User: My nanobody covers a patch of helix, strand and loops on bacterial ribosomal RNA large subunit methyltransferase H.

Target: MKIKIISIGKIKSKPVTELVSDYFSRLKHYHNASLNSFRDDFYALGEISSSDYLVVMDEHGKKLSSVGLAEFIESRANASTKNLCFFIGGPDGVSDEVKFRANLILSLSDMTFPHELAQAMLLEQLYRASSINRNEPYHRT

Starting binder: EVQLVESGGGLVQAGESLRLSCAASGSTVPFDQMGWYRQPPGKQREGVAAIYLFDVAVYAESVKGRFAISKANAKNTVYLQMNSLRPEDTAVYYCKVILGTTNYWGQGTQVTVSS

Here is the predicted structure of the unmutated complex.
Amino acid sequence: MKIKIISIGKIKSKPVTELVSDYFSRLKHYHNASLNSFRDDFYALGEISSSDYLVVMDEHGKKLSSVGLAEFIESRANASTKNLCFFIGGPDGVSDEVKFRANLILSLSDMTFPHELAQAMLLEQLYRASSINRNEPYHRT
Amino acid sequence: EVQLVESGGGLVQAGESLRLSCAASGSTVPFDQMGWYRQPPGKQREGVAAIYLFDVAVYAESVKGRFAISKANAKNTVYLQMNSLRPEDTAVYYCKVILGTTNYWGQGTQVTVSS
């Protein structure tokens, strides 16, 4: 199963760019993964095939624990999902078209975060979920 | 096989209400998404409302506050309550469900709102 991470807009903060790069590199040790940014939702939708499982990140989405996210990722792999896509909107949020395309809407927290930090947080949580699924010592219960 | 049976369409006057329902059969597991799309005359199909696992709901901006989506899990049925209907709500309304990565569509039901 491939993990595709799709974001809108470029990260301008150098420390955030470094965090994203670090956790993406760690994630690639566990998964075939890609990280791409697009200027808007229209161009991003062009990179999502009809057979992709699309998870949209939205503050009003379903909240999962780190263990819950790990279980979700394993359930998609066990269902023989080819591409598991995570979509992070830009500063203006996610368009209705992208939301209606989504298979699932998830939230990282009840708190509101800048879209750049949300990208870093998602990559950290995907790495954490992968360590849980491999019984590696990153996650502490 | 997943099958969808839509009902509740019709002709109404502006300001009136309709309730659409869609009964889904042929799945032993919950659908990832159940929702409603519409195709206005001479226009492309557009999303109206969708409800996901754990009752997360989304709405098109044009229907927020007027339409409400709900589901009855025991019946695998999704509902669209359409209040304060306007002539621009005139369309063929389609039920859609998602199971894994597969989309299933209903046949459509006509909603016509006269001024």

What holds them together?

Expert: The binder's CDR1 and CDR2 loops meet the target's Lys99 to Ile105 stretch through packing and hydrogen bonds to its backbone. CDR2 also reaches target Gly61 and Lys62, while CDR1 and CDR3 reach target Tyr53. Numbering is sequential along each chain, not by an antibody scheme. All structures and binding outcomes here are computed, not measured.

User: Is the aspartate 32 to asparagine variant going to bind the target worse?

Expert: Yes, it is predicted to bind worse. Binder Asn32 keeps the hydrogen bond to target Tyr53, but contacts elsewhere with target Ala102, Gly61 and Asp96 disappear. The carboxylate may help seat the binder in a way the neutral amide cannot.

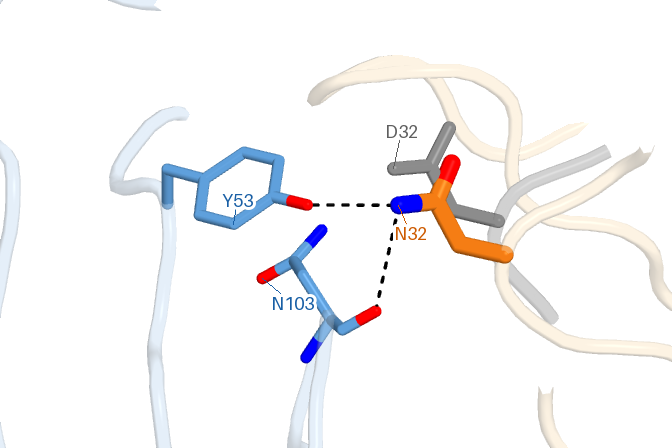
Aspartate 32 to asparagine beside target Tyr53 and Asn103, with the old side chain gray, the new orange and target residues blue. Dashes in these pictures mark polar contacts in a single prediction; the text goes by what most predictions agree on, which may be fewer bonds.

User: What's the effect of phenylalanine 54 to leucine with tyrosine 59 to glutamine?

Expert: Negative, by prediction. Binder position 54 still rests against target Lys62, and 59 still grazes target Asp96 and Phe100, so the contacts don't explain the loss.

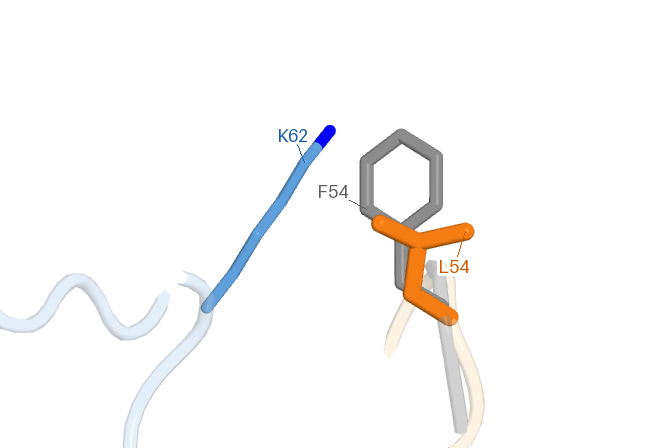
Phenylalanine 54 to leucine beside target Lys62.

User: Is tyrosine 52 to glycine likely to make the binder stickier?

Expert: No, predicted binding is about unchanged. The binder gives up a hydrogen bond to the target's Lys99 backbone and packing against Ala102, Asn103 and Ile105, while its Asp32 gains contact with target Asn103. Perhaps tyrosine carries a cost that offsets its contacts.

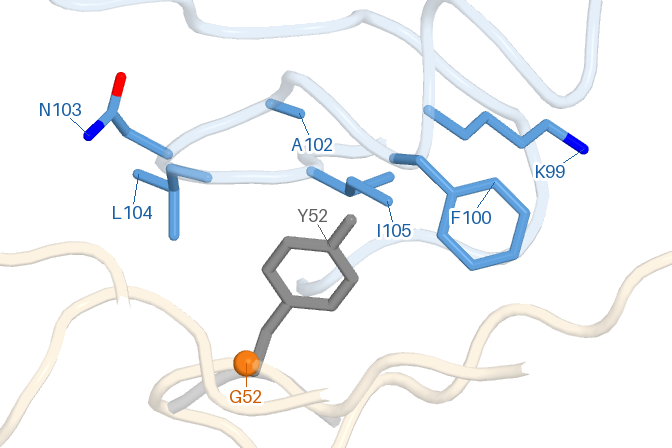
Tyrosine 52 to glycine near target Lys99, Ala102, Asn103 and Ile105.

User: How would alanine 50 to glycine with phenylalanine 54 to aspartate change engagement?

Expert: Modelled engagement stays about level, though the pose shifts. Binder Gly50 only brushes target Phe100, where alanine packs, and Asp54 trades target Lys62 for a hydrogen bond to His60. Binder Asp32 leaves target Tyr53 for a salt bridge with Lys62. Gains and losses seem to cancel.

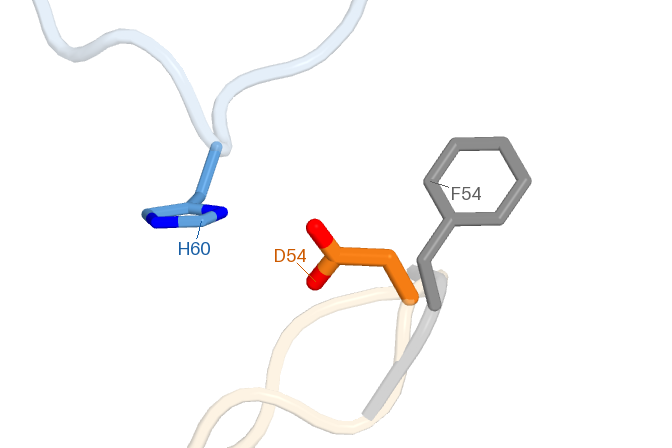
Phenylalanine 54 to aspartate near target His60, with the old binder laid onto the new pose.

User: What outcome is expected from aspartate 32 to phenylalanine with phenylalanine 54 to glutamine?

Expert: Binding is expected to be greatly impaired relative to the running best, still the starting design. No reliable pose emerges, so the fate of the contacts with target Tyr53 and Lys62 is unknown.

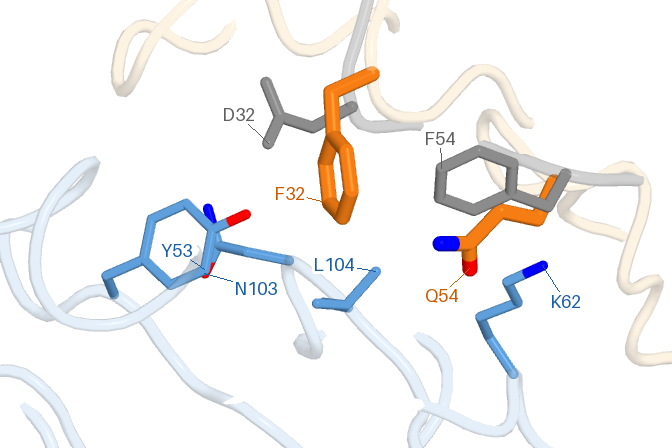
Aspartate 32 to phenylalanine and phenylalanine 54 to glutamine, overlaid on the earlier pose near target Tyr53 and Lys62.

User: Is binding worse or better with aspartate 32 to phenylalanine alone?

Expert: Far worse in the prediction, again without a trustworthy pose. This change suffices for a large loss, possibly because a bulky ring cannot replace a small hydrogen-bond acceptor beside target Tyr53.

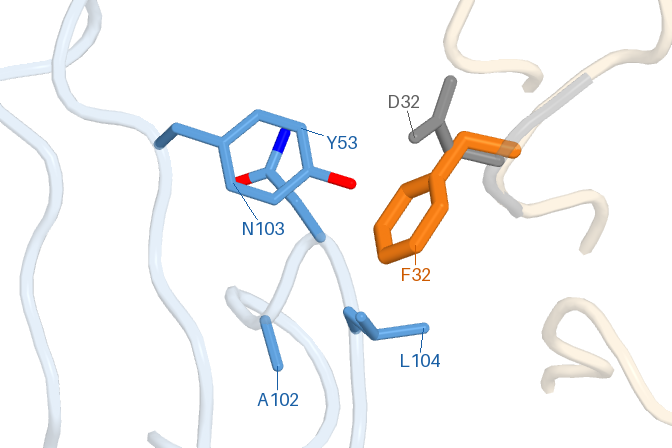
Aspartate 32 to phenylalanine, overlaid on the earlier pose near target Tyr53 and Asn103.

User: Is the tyrosine 52 to asparagine variant going to bind worse?

Expert: Yes, worse, as modelled. Binder Asn52 loses the bond to target Lys99 and merely skims Asn103, Leu104 and Ile105. Since glycine is tolerated, lost packing seems insufficient as an explanation; a polar amide without a partner may add a penalty.

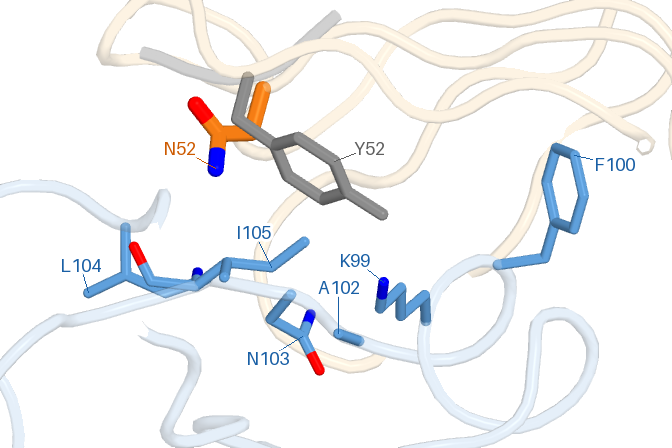
Tyrosine 52 to asparagine near target Lys99, Asn103, Leu104 and Ile105.

User: Briefly, what's the effect of tyrosine 52 to arginine?

Expert: The predicted effect is strongly negative. The binder cannot be placed with confidence, so there are no new contacts to read. A long, charged side chain plausibly suits the surface around target Ala102 and Ile105 poorly.

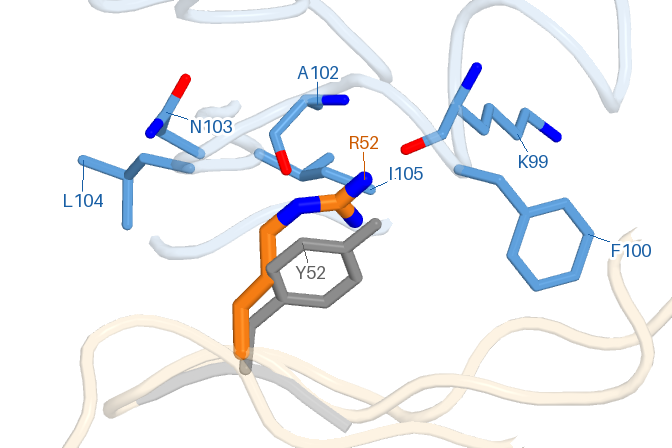
Tyrosine 52 to arginine, overlaid on the earlier pose near target Ala102, Asn103 and Ile105.

User: Is glutamine 33 to asparagine likely to make the binder stickier?

Expert: Yes, it is predicted to be stickier, and it becomes the running best. Both amides hydrogen-bond to the target backbone at Phe100 and Ala102. Binder Asp32 gains packing against target Asn103, while binder Thr101 leaves target Tyr53. The shorter side chain may draw CDR1 closer.

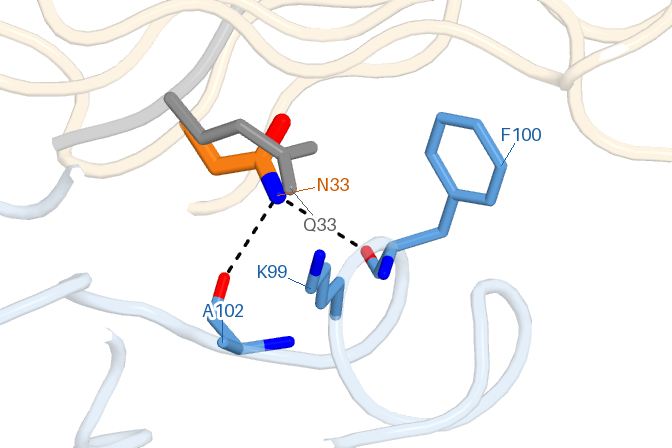
Glutamine 33 to asparagine beside target Lys99, Phe100 and Ala102.

User: How would tyrosine 52 to phenylalanine change engagement?

Expert: It strengthens predicted engagement and is carried forward. The ring stays against target Ala102, Asn103 and Ile105, losing the hydrogen bond to Lys99. Stripping water from the hydroxyl may cost more than that bond repays. A site that rewards packing but penalizes polar groups would also fit the glycine, asparagine and arginine results.

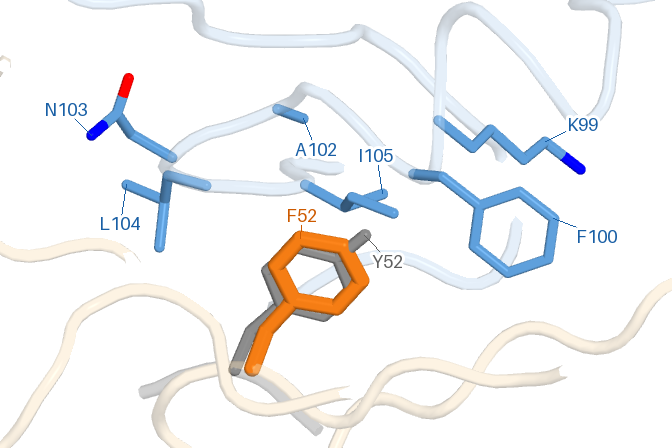
Tyrosine 52 to phenylalanine near target Lys99, Ala102, Asn103 and Ile105.

User: Report the expected outcome of valine 56 to isoleucine.

Expert: Expected binding is comparable to the running best, so valine stays. Both side chains lie against target Gly61 and Ile105, and the extra carbon finds no new partner.

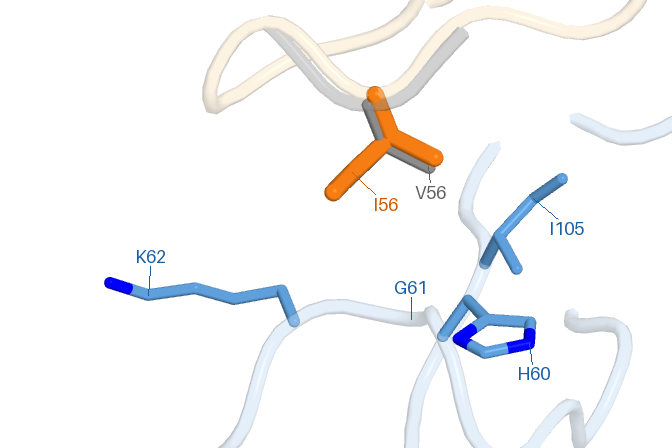
Valine 56 to isoleucine near target Gly61 and Ile105.

User: Is binding worse or better with leucine 53 to tyrosine?

Expert: Neither; computed binding is similar, and leucine stays. Leucine only grazes target Leu104, and tyrosine finds no lasting contact. Binder Asp32 loses its hydrogen bond to target Tyr53, suggesting that this bond alone doesn't explain the aspartate's value.

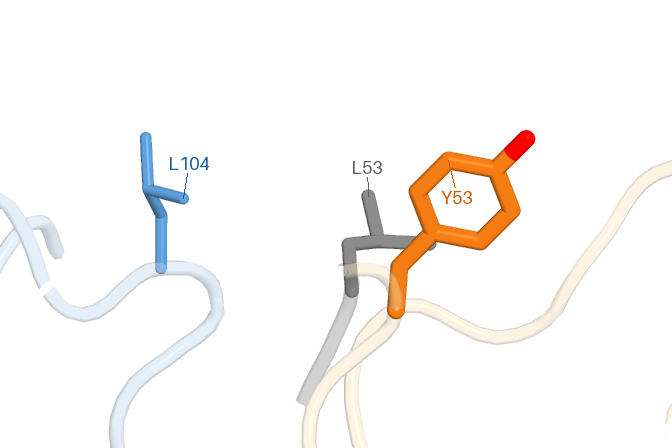
Leucine 53 to tyrosine near target Leu104.

User: Is the aspartate 32 to alanine variant going to bind worse?

Expert: Yes, it is predicted to bind far worse. In the running best, Asp32 both hydrogen-bonds to and packs against target Tyr53 and Asn103. Alanine hardly reaches Asn103, and binder Asn33 loses its bond to target Phe100. The aspartate appears to support its neighbor too.

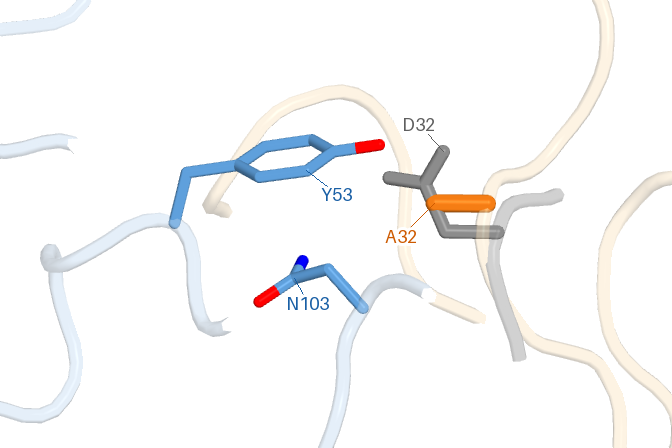
Aspartate 32 to alanine beside target Tyr53 and Asn103.

User: What's the effect of tyrosine 59 to lysine?

Expert: Neutral, by prediction, so it isn't kept. Either side chain only skims target Asp96 and Phe100, and lysine forms no salt bridge with that aspartate.

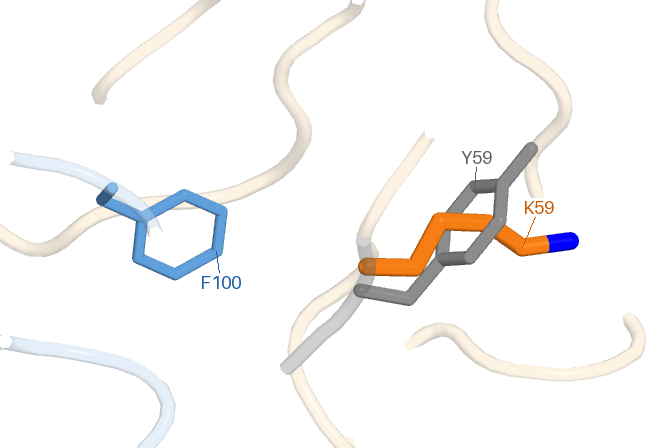
Tyrosine 59 to lysine near target Phe100.

User: Is tyrosine 59 to phenylalanine with isoleucine 98 to tyrosine likely to make the binder stickier?

Expert: No, it is expected to be less sticky. Binder position 59 stays peripheral, but 98 goes from glancing contact to pressing on target Tyr53 and Asn103, and binder Asp32 loses its hydrogen bonds to both. The new ring may displace the aspartate, though neither change is isolated.

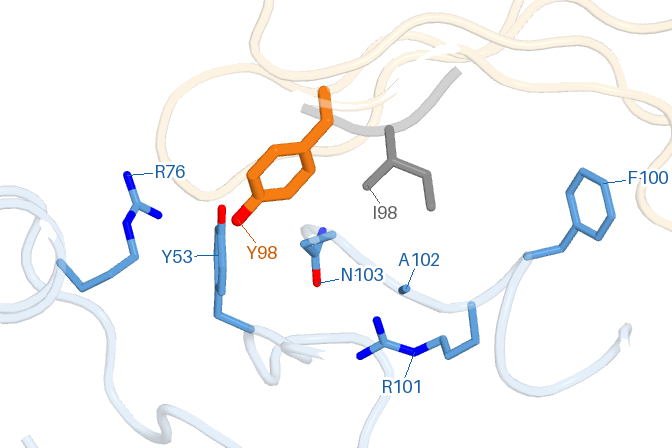
Isoleucine 98 to tyrosine near target Tyr53 and Asn103.

User: How would phenylalanine 54 to tyrosine with tyrosine 59 to isoleucine change engagement?

Expert: The pair strengthens modelled engagement, and both join the running best. Binder Tyr54 keeps target Lys62 and adds Leu104, which binder Leu53 now also rests against. Binder Ile59 remains marginal. The added packing is a plausible cause, but neither change can be credited alone.

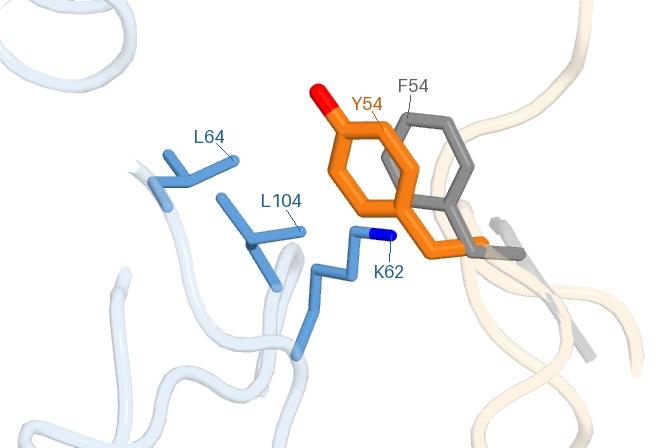
Phenylalanine 54 to tyrosine near target Lys62, Leu64 and Leu104.

User: Report the expected outcome of glycine 100 to threonine.

Expert: Predicted binding is impaired relative to the running best. This position's backbone still bonds to target Asn103, but binder Asp32 loses its bonds to target Tyr53 and Asn103, and binder Glu61 sits near the like-charged target Asp96. A side chain here may crowd the aspartate's site.

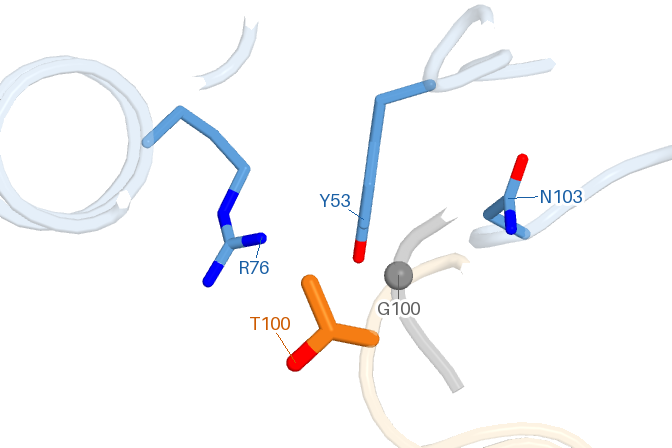
Glycine 100 to threonine near target Tyr53, Arg76 and Asn103.

User: Is binding worse or better with isoleucine 98 to proline plus glycine 100 to tyrosine?

Expert: Worse, as computed. Neither new residue holds a stable target contact, and the backbone bond from binder position 100 to target Asn103 disappears. Binder Asp32 again loses its hydrogen bonds. Either change could be reshaping CDR3.

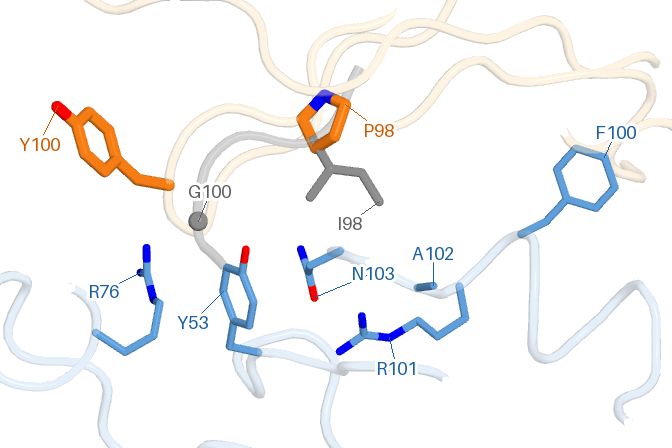
Isoleucine 98 to proline and glycine 100 to tyrosine near target Tyr53, Phe100 and Asn103.

User: Which design comes out best overall?

Expert: The one combining glutamine 33 to asparagine, tyrosine 52 to phenylalanine, phenylalanine 54 to tyrosine and tyrosine 59 to isoleucine. It is predicted to bind far better than the start, with a confidently modelled interface.

Final binder: EVQLVESGGGLVQAGESLRLSCAASGSTVPFDNMGWYRQPPGKQREGVAAIFLYDVAVIAESVKGRFAISKANAKNTVYLQMNSLRPEDTAVYYCKVILGTTNYWGQGTQVTVSS

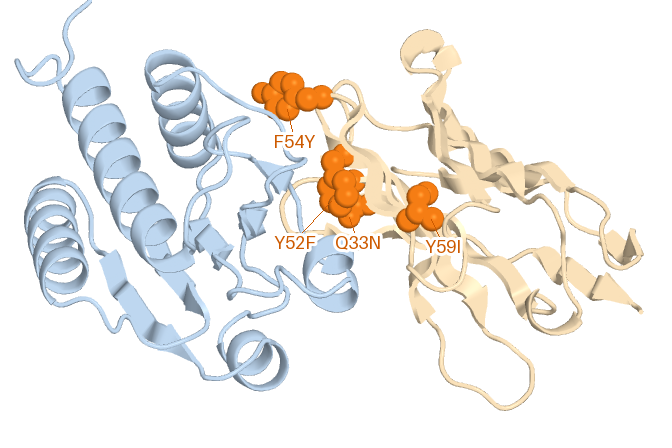
The final complex, with the target pale blue, the binder pale orange and side chains that differ from the start as orange spheres.

User: What does this target want from a binder?

Expert: The predictions favor short polar side chains in CDR1: aspartate at 32 against target Tyr53 and Asn103, and asparagine at 33 bonding to the target's Phe100 and Ala102 backbone. In CDR2 they favor a nonpolar ring at 52 over target Ala102, Asn103 and Ile105, and tyrosine at 54 against target Lys62 and Leu104, at least alongside isoleucine at 59. Binder Ala50 and Val58 cover target Phe100, and glycine suits binder position 100, whose backbone bonds to target Asn103.

They disfavor replacing Asp32, putting asparagine or arginine at 52, and adding CDR3 bulk at 98 or 100, which in these variants accompanies the loss of Asp32's hydrogen bonds.